Scientist: How does an antibody grip a surface where acidic and basic side chains sit beside small hydrophobic patches? That is the problem at this largely helical site on a bacterial DUF1249 domain-containing protein.

The target is: MLPNILSDYLDRVEQAIQQCSNVYVERYEEEILTSKRANLRIRLRFNQTYLLEINEAIVVADNQLEFLDYRYHFQNEQNQLIFRYDSTPHFPNLPNFPYHKHLPDDVIASDKPEITQVLREAIEVLR

The starting antibody Fv is: VH: EVQLVQSGAEVKKPGESLKISCKGSGYTTNYYYIGWVRQMPGKGLEWMGYIFPGNSNTRYSEKFKVQVTISADKSISTAYLQWSSLKASDTAMYYCARYSVGIGEPPVFSVWGQGTLVTVSS VL: DIVMTQTPLSLSVTPGQPASISCRSSQSLLFLGDISLLHWYLQKPGQSPQLLIYEASNRASGVPDRFSGSGSGTDFTLKISRVEAEDVGVYYCMQDLQLPFTFGQGTKVEIK

Here is the predicted structure of the unmutated complex.
Amino acid sequence: MLPNILSDYLDRVEQAIQQCSNVYVERYEEEILTSKRANLRIRLRFNQTYLLEINEAIVVADNQLEFLDYRYHFQNEQNQLIFRYDSTPHFPNLPNFPYHKHLPDDVIASDKPEITQVLREAIEVLR
Amino acid sequence: EVQLVQSGAEVKKPGESLKISCKGSGYTTNYYYIGWVRQMPGKGLEWMGYIFPGNSNTRYSEKFKVQVTISADKSISTAYLQWSSLKASDTAMYYCARYSVGIGEPPVFSVWGQGTLVTVSS
Amino acid sequence: DIVMTQTPLSLSVTPGQPASISCRSSQSLLFLGDISLLHWYLQKPGQSPQLLIYEASNRASGVPDRFSGSGSGTDFTLKISRVEAEDVGVYYCMQDLQLPFTFGQGTKVEIK
């Protein structure tokens, strides 16, 4: 049985994705590793071509969600990067290391976005 | 410092062409939309359209779609608003604004140019 | 097009008194059942618009805490708890849920 904070979070993510228009869900996996630890792996196709991958490693600690790792990757129909947020430690000199956002020609510091903000950003690109 | 600097005020006659500019600096200019907003004398704000300079993706309000052309030159971080034939009813203040999509900020028009006054009279 | 309706269109306020501006949209502004995509701007006399409140209730950087936004869906309110002389100008609500982006008519705030 999962803690309410984790099960509520997983339900909120699923609900947000269900409300997206013109999205095909290629992969939706909630891997429960312990009662307080889950991996979330989602692949979404926007307009049958653009790909958004959502990966999170989640732990419940001190009655709060902590994200041990995350990766949100959005690419066009030619598999070219549009943006990616991740916590991979490749850029130690950026502010807020290791949290950063990749653009086609740049890498910038960025706090971890909420999944609804990632979905909004993908949708704005497609407008 | 993040800035949008617009070209200077214009006084034109009906039928003339015009291209006004909006130059961005202090940020990664090709990864933000630049929008154009009209304010007629004594009136409110109207969104005209926007452009993503990185790939020139452009969207218009239907009201303005055939009246103006929005373009950009990403090599000089500049967006443009252009009329092929001005009318007296084009007399207004024109603002450019940066639409912050996915750059550590909420998507919203957060940075505005100083405005370009366009006066079209006989 | 989403129509944004502001009330009142004009306010005269005694300094230090509260002010309240309403904005109503013709359609829900909820994005994915979560965030209302409604923003407030102030245009001071002779100046460009400036962001005050984004996503219904969040103050932009540098905006004093006497400004607050509330509401969700279709009905939104901007409140100024104590109006100061520098608050004079025209306030606009704006939606960016869908194209075309649309503004309210504006509410002119003046000091008595």
């Amino acid at each position: 049985m999962l803690p309410n904070i984790l099960s509520d979070y997983l339900d909120r993510v699923e609900q947000a994705i269900q409300q997206c228009s013109n999205v095909y869900v290629e992969r939706y996996e909630e891997e429960i590793l312990t009662s307080k630890r889950a991996n979330l792996r989602i692949r979404l196709r926007f307009n049958q071509t653009y790909l958004l991958e959502i990966n999170e490693a989640i732990v419940v600690a001190d009655n709060q969600l902590e994200f041990l790792d995350y990766r949100y990757h959005f690419q066009n129909e030619q598999n070219q990067l549009i943006f990616r947020y991740d916590s991979t430690p490749h850029f130690p000199n950026l502010p807020n290391f290791p949290y950063h956002k990749h653009l086609p020609d740049d890498v910038i510091a960025s706090d971890k976005p909420e999944i609804t903000q990632v979905l909004r950003e993908a949708i704005e690109v497609l407008r | 410092e993040v800035q949008l600097v617009q070209s200077g005020a214009e006084v034109k006659k009906p039928g003339e062409s015009l291209k006004i500019s909006c130059k961005g600096s202090g940020y990664t200019t090709n990864y933000y939309y630049i929008g154009w907003v009209r304010q007629m004398p004594g009136k409110g704000l109207e969104w005209m359209g926007y452009i993503f300079p990185g790939n020139s993706n452009t969207r218009y309000s239907e009201k303005f779609k055939v009246q103006v052309t929005i373009s950009a030159d990403k090599s000089i971080s500049t967006a443009y608003l252009q009329w092929s034939s001005l009318k007296a009813s084009d007399t207004a203040m024109y603002y450019c604004a940066r639409y912050s999509v996915g750059i550590g900020e909420p998507p919203v028009f957060s940075v505005w140019g100083q405005g370009t006054l366009v006066t079209v009279s006989s | 097009d989403i129509v944004m309706t502001q009330t009142p269109l004009s306010l005269s306020v005694t300094p230090g008194q509260p002010a309240s501006i309403s904005c109503r949209s013709s359609q829900s502004l909820l994005f994915l059942g979560d965030i209302s995509l409604l923003h407030w701007y102030l245009q001071k006399p002779g100046q460009s618009p400036q962001l005050l409140i984004y996503e219904a209730s969040n103050r932009a950087s540098g905006v004093p805490d006497r400004f607050s936004g509330s509401g969700s869906g279709t009905d939104f309110t901007l409140k100024i708890s104590r109006v100061e002389a520098e608050d004079v100008g025209v306030y606009y609500c704006m939606q960016d849920l869908q194209l075309p982006f649309t503004f309210g008519q504006g509410t002119k705030v003046e000091i008595k």

Colleague: It has to satisfy the charges it covers while fitting the nonpolar surface. The structures and binding changes here are all computed predictions, not measurements. Binder residues carry HC or LC for heavy or light chain, unprefixed residues are the target's, and numbering runs sequentially along each chain. Each variant is compared with the template, the best design so far.

Scientist: Suppose I say LC L32Q impairs recognition of the target. True?

Colleague: True, predicted recognition is impaired. In CDR-L1, LC L32 nestles against the target's A16, Q19, C20 and L119, a mostly nonpolar patch. The variant has no reliable pose, so I can only infer that a polar amide suits that patch poorly. Leucine stays.

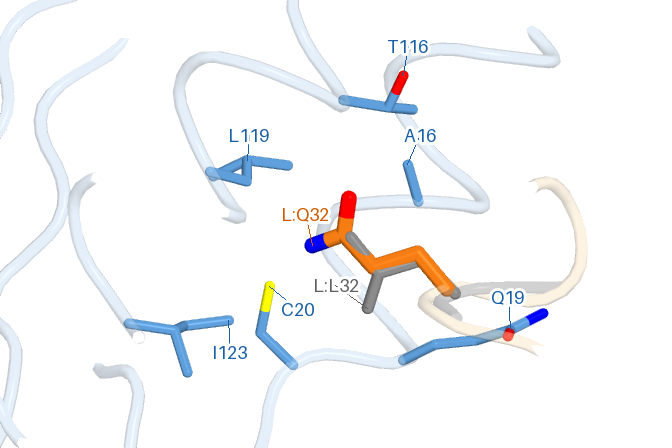
LC L32Q, overlaid on the earlier pose near target A16, Q19, C20 and L119, with the old side chain gray, the new one orange and target residues blue. Only one of the repeated predictions is pictured each time, with dashes for its possible hydrogen bonds; the text goes by what most predictions agree on, which may be fewer bonds.

Scientist: Does the HC Y31W variant retain less affinity than the template?

Colleague: Yes, it is predicted to retain less. HC Y31, in CDR-H1, rests on L103, P104 and D105, and hydrogen-bonds to both the backbone and side chain of D105. Tryptophan is bulkier and lacks the hydroxyl, which may matter, but its placement is uncertain. Tyrosine stays.

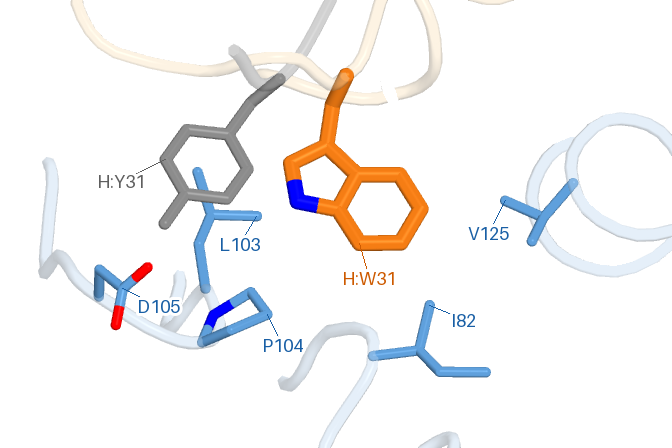
HC Y31W beside target L103, P104 and D105.

Scientist: What happens when the binder carries LC L32Y?

Colleague: Predicted binding deteriorates, so the template stands. No dependable pose shows what replaces leucine's contacts. Tyrosine offers plenty of nonpolar surface, so the patch around A16 and L119 may select for size and shape too.

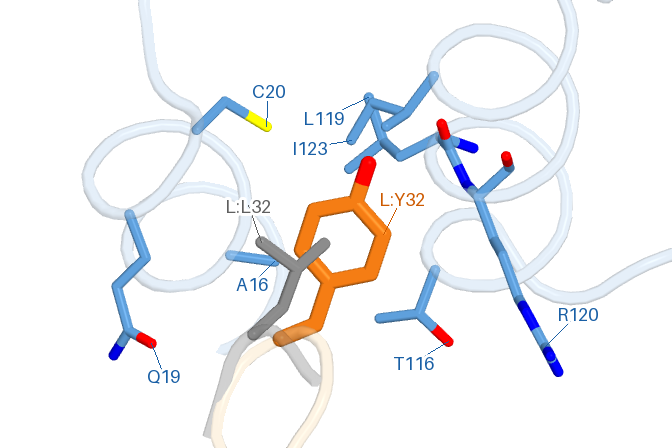
LC L32Y, overlaid on the earlier pose near target A16, Q19, C20 and L119.

Scientist: Does HC R59F show enhanced affinity?

Colleague: No, computed affinity is diminished, and arginine stays. HC R59, in CDR-H2, lies against R127 and hydrogen-bonds to its backbone. Phenylalanine cannot make that bond, and a rigid nonpolar ring may fit badly at the target's chain end, though the variant's geometry is unresolved.

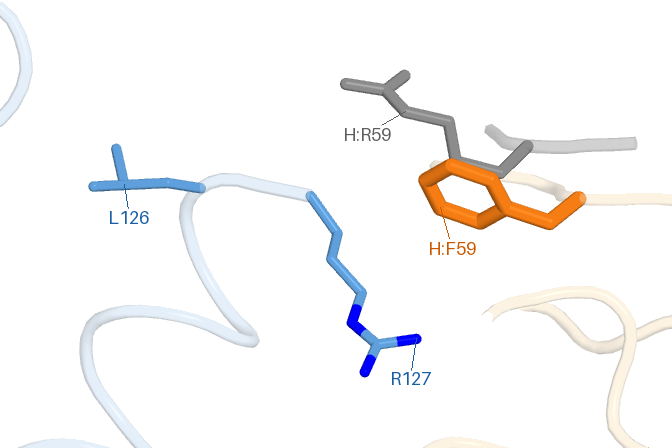
HC R59F beside target L126 and R127.

Scientist: Should HC G104N go into the affinity-maturation round?

Colleague: Yes, it is predicted to boost binding greatly, and it enters the template. In CDR-H3, the glycine only grazes S110, and asparagine only brushes I108, A109 and S110. Elsewhere, HC T29 gains packing on L103, HC Y31 trades a hydrogen bond to D105 for bonding and packing with E121, and HC I103 leaves I108. The local contacts hardly explain so large a gain. Perhaps replacing a flexible glycine favors a better loop shape.

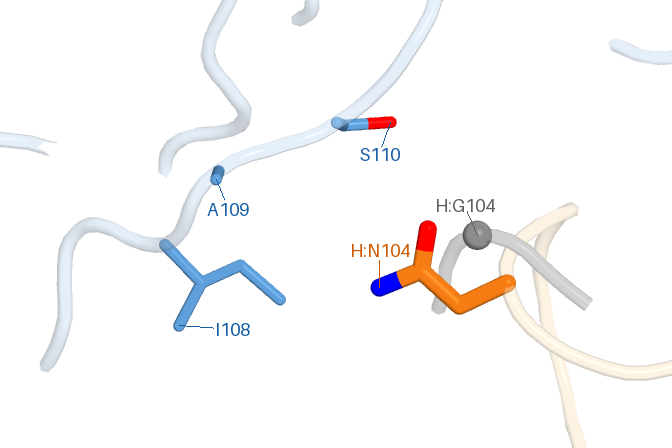
HC G104N beside target I108, A109 and S110.

Scientist: True or false: with HC G102S, the binder no longer binds as well as the template.

Colleague: True, modelled binding is far weaker, so glycine remains. This CDR-H3 residue lightly touches Y85, K101 and E121, and the serine variant cannot be placed with confidence. In this template, a side chain may crowd the loop or alter its turn.

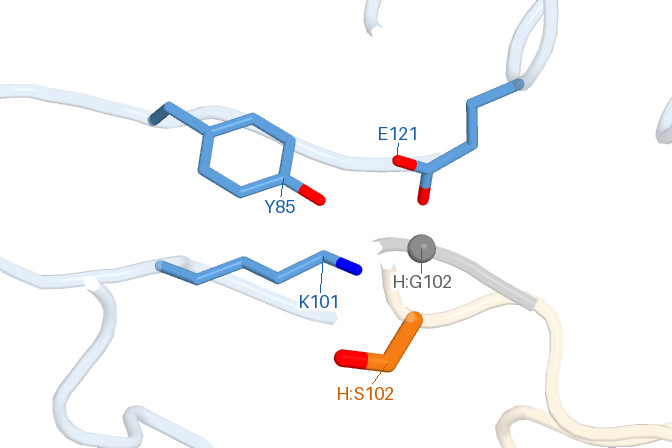
HC G102S beside target Y85, K101 and E121.

Scientist: Suppose I say HC P53M impairs recognition. True?

Colleague: Not true; predicted recognition improves, and the replacement is kept. Neither proline nor methionine at this CDR-H2 position makes lasting contact with the target, although HC T29 gains packing against D106. Any benefit is presumably indirect, perhaps through how neighboring loops settle.

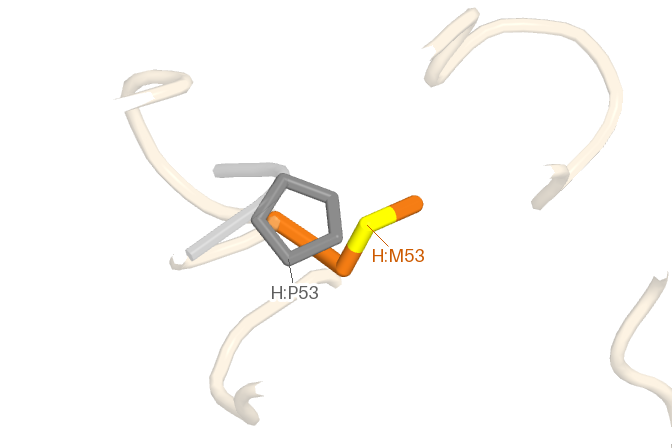
HC P53M, with no target residue close enough to be drawn.

Scientist: Does the HC I103D variant retain less affinity?

Colleague: Yes, far less in the prediction, so isoleucine stays. In the template's CDR-H3, HC I103 packs against Y85, D111, P113 and Q117, whereas aspartate merely skims K101. HC G102 gains backbone hydrogen bonds to Y85 and K101, and LC L32 gains contact with A16, while HC T29 loses D106. Those gains apparently cannot repay swapping hydrophobic packing for a charge near acidic D111.

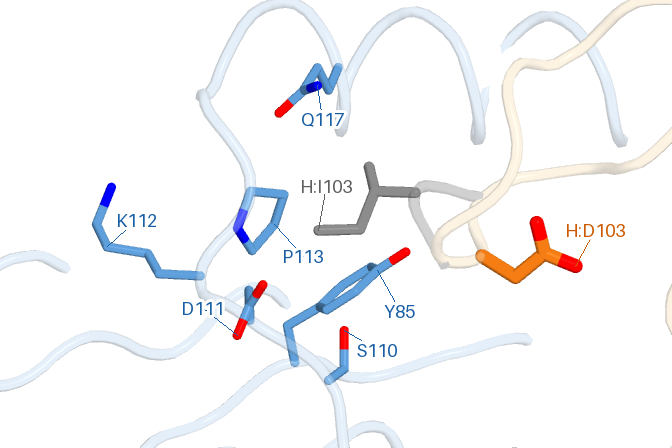
HC I103D beside target Y85, D111, P113 and Q117.

Scientist: What happens to binding with HC Y33K?

Colleague: It is expected to improve, and this becomes the template. The CDR-H1 tyrosine hydrogen-bonds to the backbone of E124. Lysine keeps that bond and adds packing and a salt bridge with E124, which plausibly outweigh the like charge of nearby R127. HC Y50 gains a bond to the R127 backbone, HC F52 meets V125, and HC R59 shifts its bond from the backbone of R127 to that of L126. HC Y99 loses its bond to E124, and HC V101 its packing on E121.

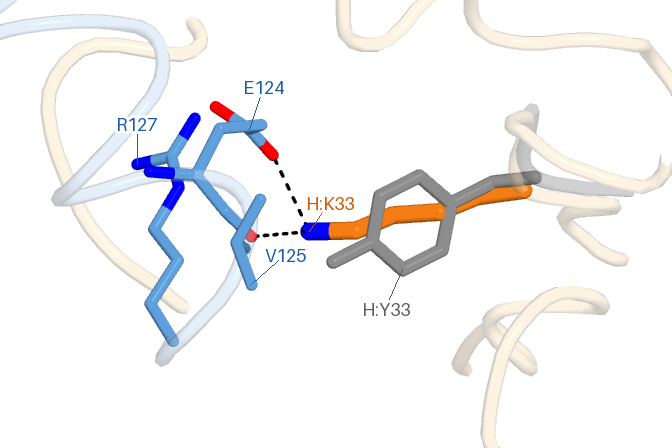
HC Y33K beside target E124, V125 and R127.

Scientist: Does HC I103V show enhanced affinity over that template?

Colleague: No, computed affinity is comparable, and isoleucine is retained. Valine covers the same Y85, P113 and Q117 and adds a backbone hydrogen bond to Y85, while HC K33 gains a bond to the R127 backbone. A slightly smaller branched hydrophobe seems sufficient here.

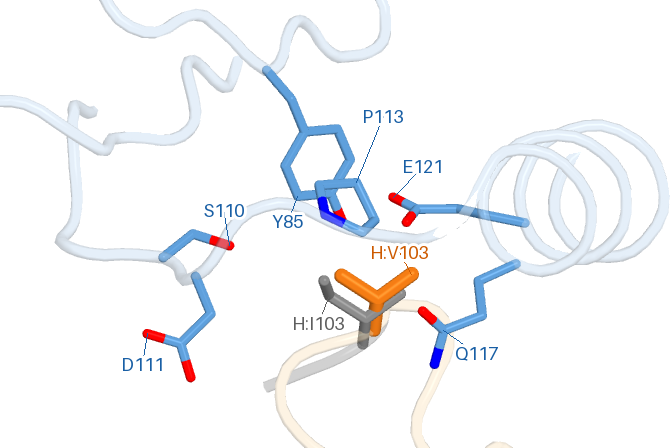
HC I103V beside target Y85, P113 and Q117.

Scientist: Should HC G102S together with LC E55D go into the maturation round?

Colleague: Yes, the pair is predicted to boost binding, and both are carried forward. Serine turns glycine's glancing contacts into a hydrogen bond with K101. In CDR-L2, the shorter aspartate preserves glutamate's salt bridge to R120. HC K33 bonds to the R127 backbone, HC Y99 regains its bond to E124, and HC V101 reaches V125, while HC T29 leaves L103 and HC P107 loses its backbone bond to R120. Serine alone fares much worse in an earlier template, so context seems to matter. Other positions also differ from that template, and LC E55D never appears alone, so neither replacement can take the credit.

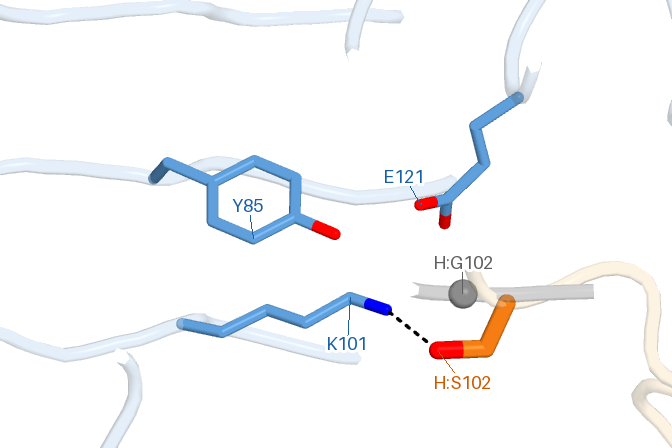
HC G102S beside target Y85, K101 and E121.

Scientist: True or false: with HC R59E, the binder no longer binds as well.

Colleague: False; it is modelled to bind about as well, and the template is unchanged. Arginine leans on R127, while glutamate scarcely reaches it. Tolerance of a charge reversal suggests that positive charge is dispensable here, so phenylalanine's earlier cost may reflect its ring or that earlier template.

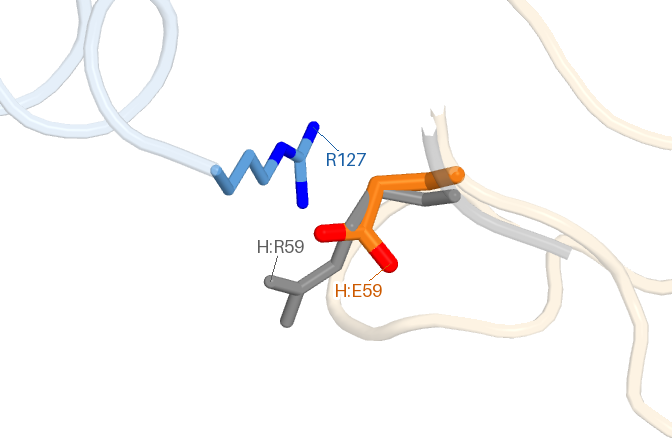
HC R59E beside target R127.

Scientist: Suppose I say HC P107Y with LC F31Y impairs recognition. True?

Colleague: True, predicted recognition is severely impaired, and neither is kept. In CDR-H3, HC Y107 retains proline's contact with R120 and adds E124. In CDR-L1, LC Y31 retains phenylalanine's contact with R120 but loses I123. HC K33 loses its packing and salt bridge with E124 and its bond to the R127 backbone, although HC R59 now bonds there and HC T29 regains L103. The new HC ring may displace the lysine, but the two replacements' effects cannot be separated.

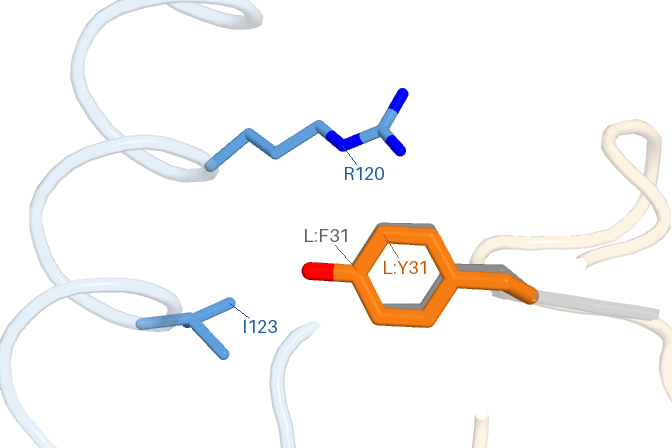
LC F31Y beside target R120 and I123, with the old binder overlaid on the new pose.

Scientist: Does the LC L32R variant retain less affinity?

Colleague: Yes, it is predicted to retain far less, so leucine stays. Of leucine's partners, A16, Q19, C20 and L119, arginine keeps only C20. HC K33 loses packing on E124, and the hydrogen bonds from HC Y99 to E124 and HC N104 to Y85 disappear, though HC T29 meets L103 and HC Y31 meets F83. Alongside glutamine and tyrosine, this suggests the patch prefers a compact aliphatic side chain.

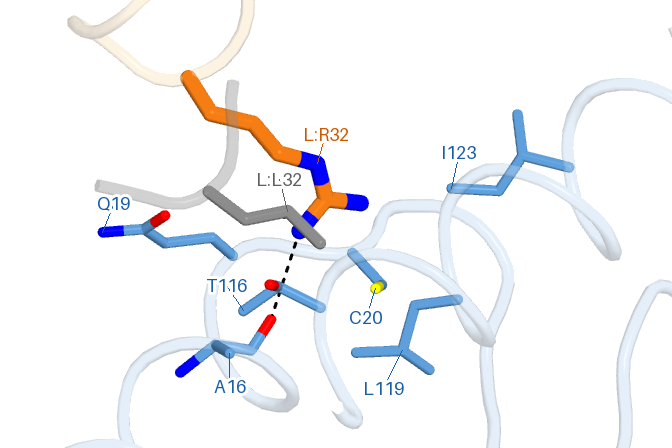
LC L32R beside target A16, Q19, C20 and L119.

Scientist: Which design comes out best overall?

Colleague: The one carrying HC Y33K, HC P53M, HC G102S, HC G104N and LC E55D. Its predicted binding is far better than the starting antibody's, and its interface is confidently modelled.

Its sequence is: VH: EVQLVQSGAEVKKPGESLKISCKGSGYTTNYYKIGWVRQMPGKGLEWMGYIFMGNSNTRYSEKFKVQVTISADKSISTAYLQWSSLKASDTAMYYCARYSVSINEPPVFSVWGQGTLVTVSS VL: DIVMTQTPLSLSVTPGQPASISCRSSQSLLFLGDISLLHWYLQKPGQSPQLLIYDASNRASGVPDRFSGSGSGTDFTLKISRVEAEDVGVYYCMQDLQLPFTFGQGTKVEIK

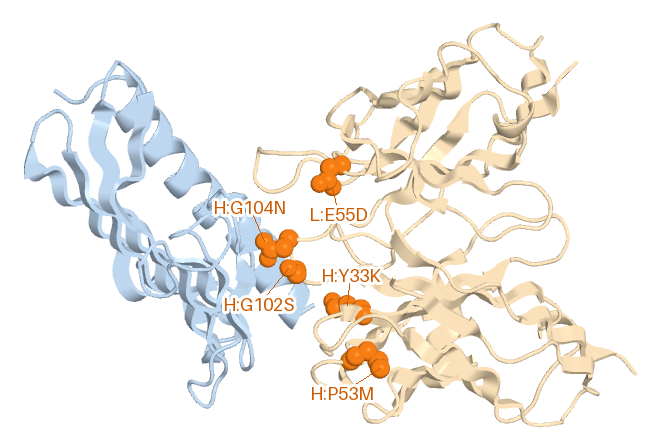
The whole final complex, with the target pale blue, the binder pale orange and side chains that differ from the start as orange spheres.

Scientist: So what does this target want from a binder?

Colleague: The predictions favor opposite charges facing its helix: lysine at HC 33 for E124, and an acid at LC 55 for R120, with HC P107, LC F31 and LC L37 packed around that arginine. They favor aliphatic side chains on the nonpolar patches: leucine at LC 32 against A16, C20 and L119, and isoleucine or valine at HC 103 against Y85 and Q117.

Small polar residues suit the adjoining surface, where HC N104 bonds to Y85, K101 and S110, and HC S102 to K101, although that serine is favored only in a design also carrying LC D55. Tyrosines at HC 31, 50 and 99 supply hydrogen bonds around E121, E124 and R127, and HC M53 seems to help indirectly.

The predictions argue against polar, charged or aromatic replacements at LC 32, aspartate at HC 103, tryptophan at HC 31, phenylalanine at HC 59, and paired tyrosines at HC 107 and LC 31.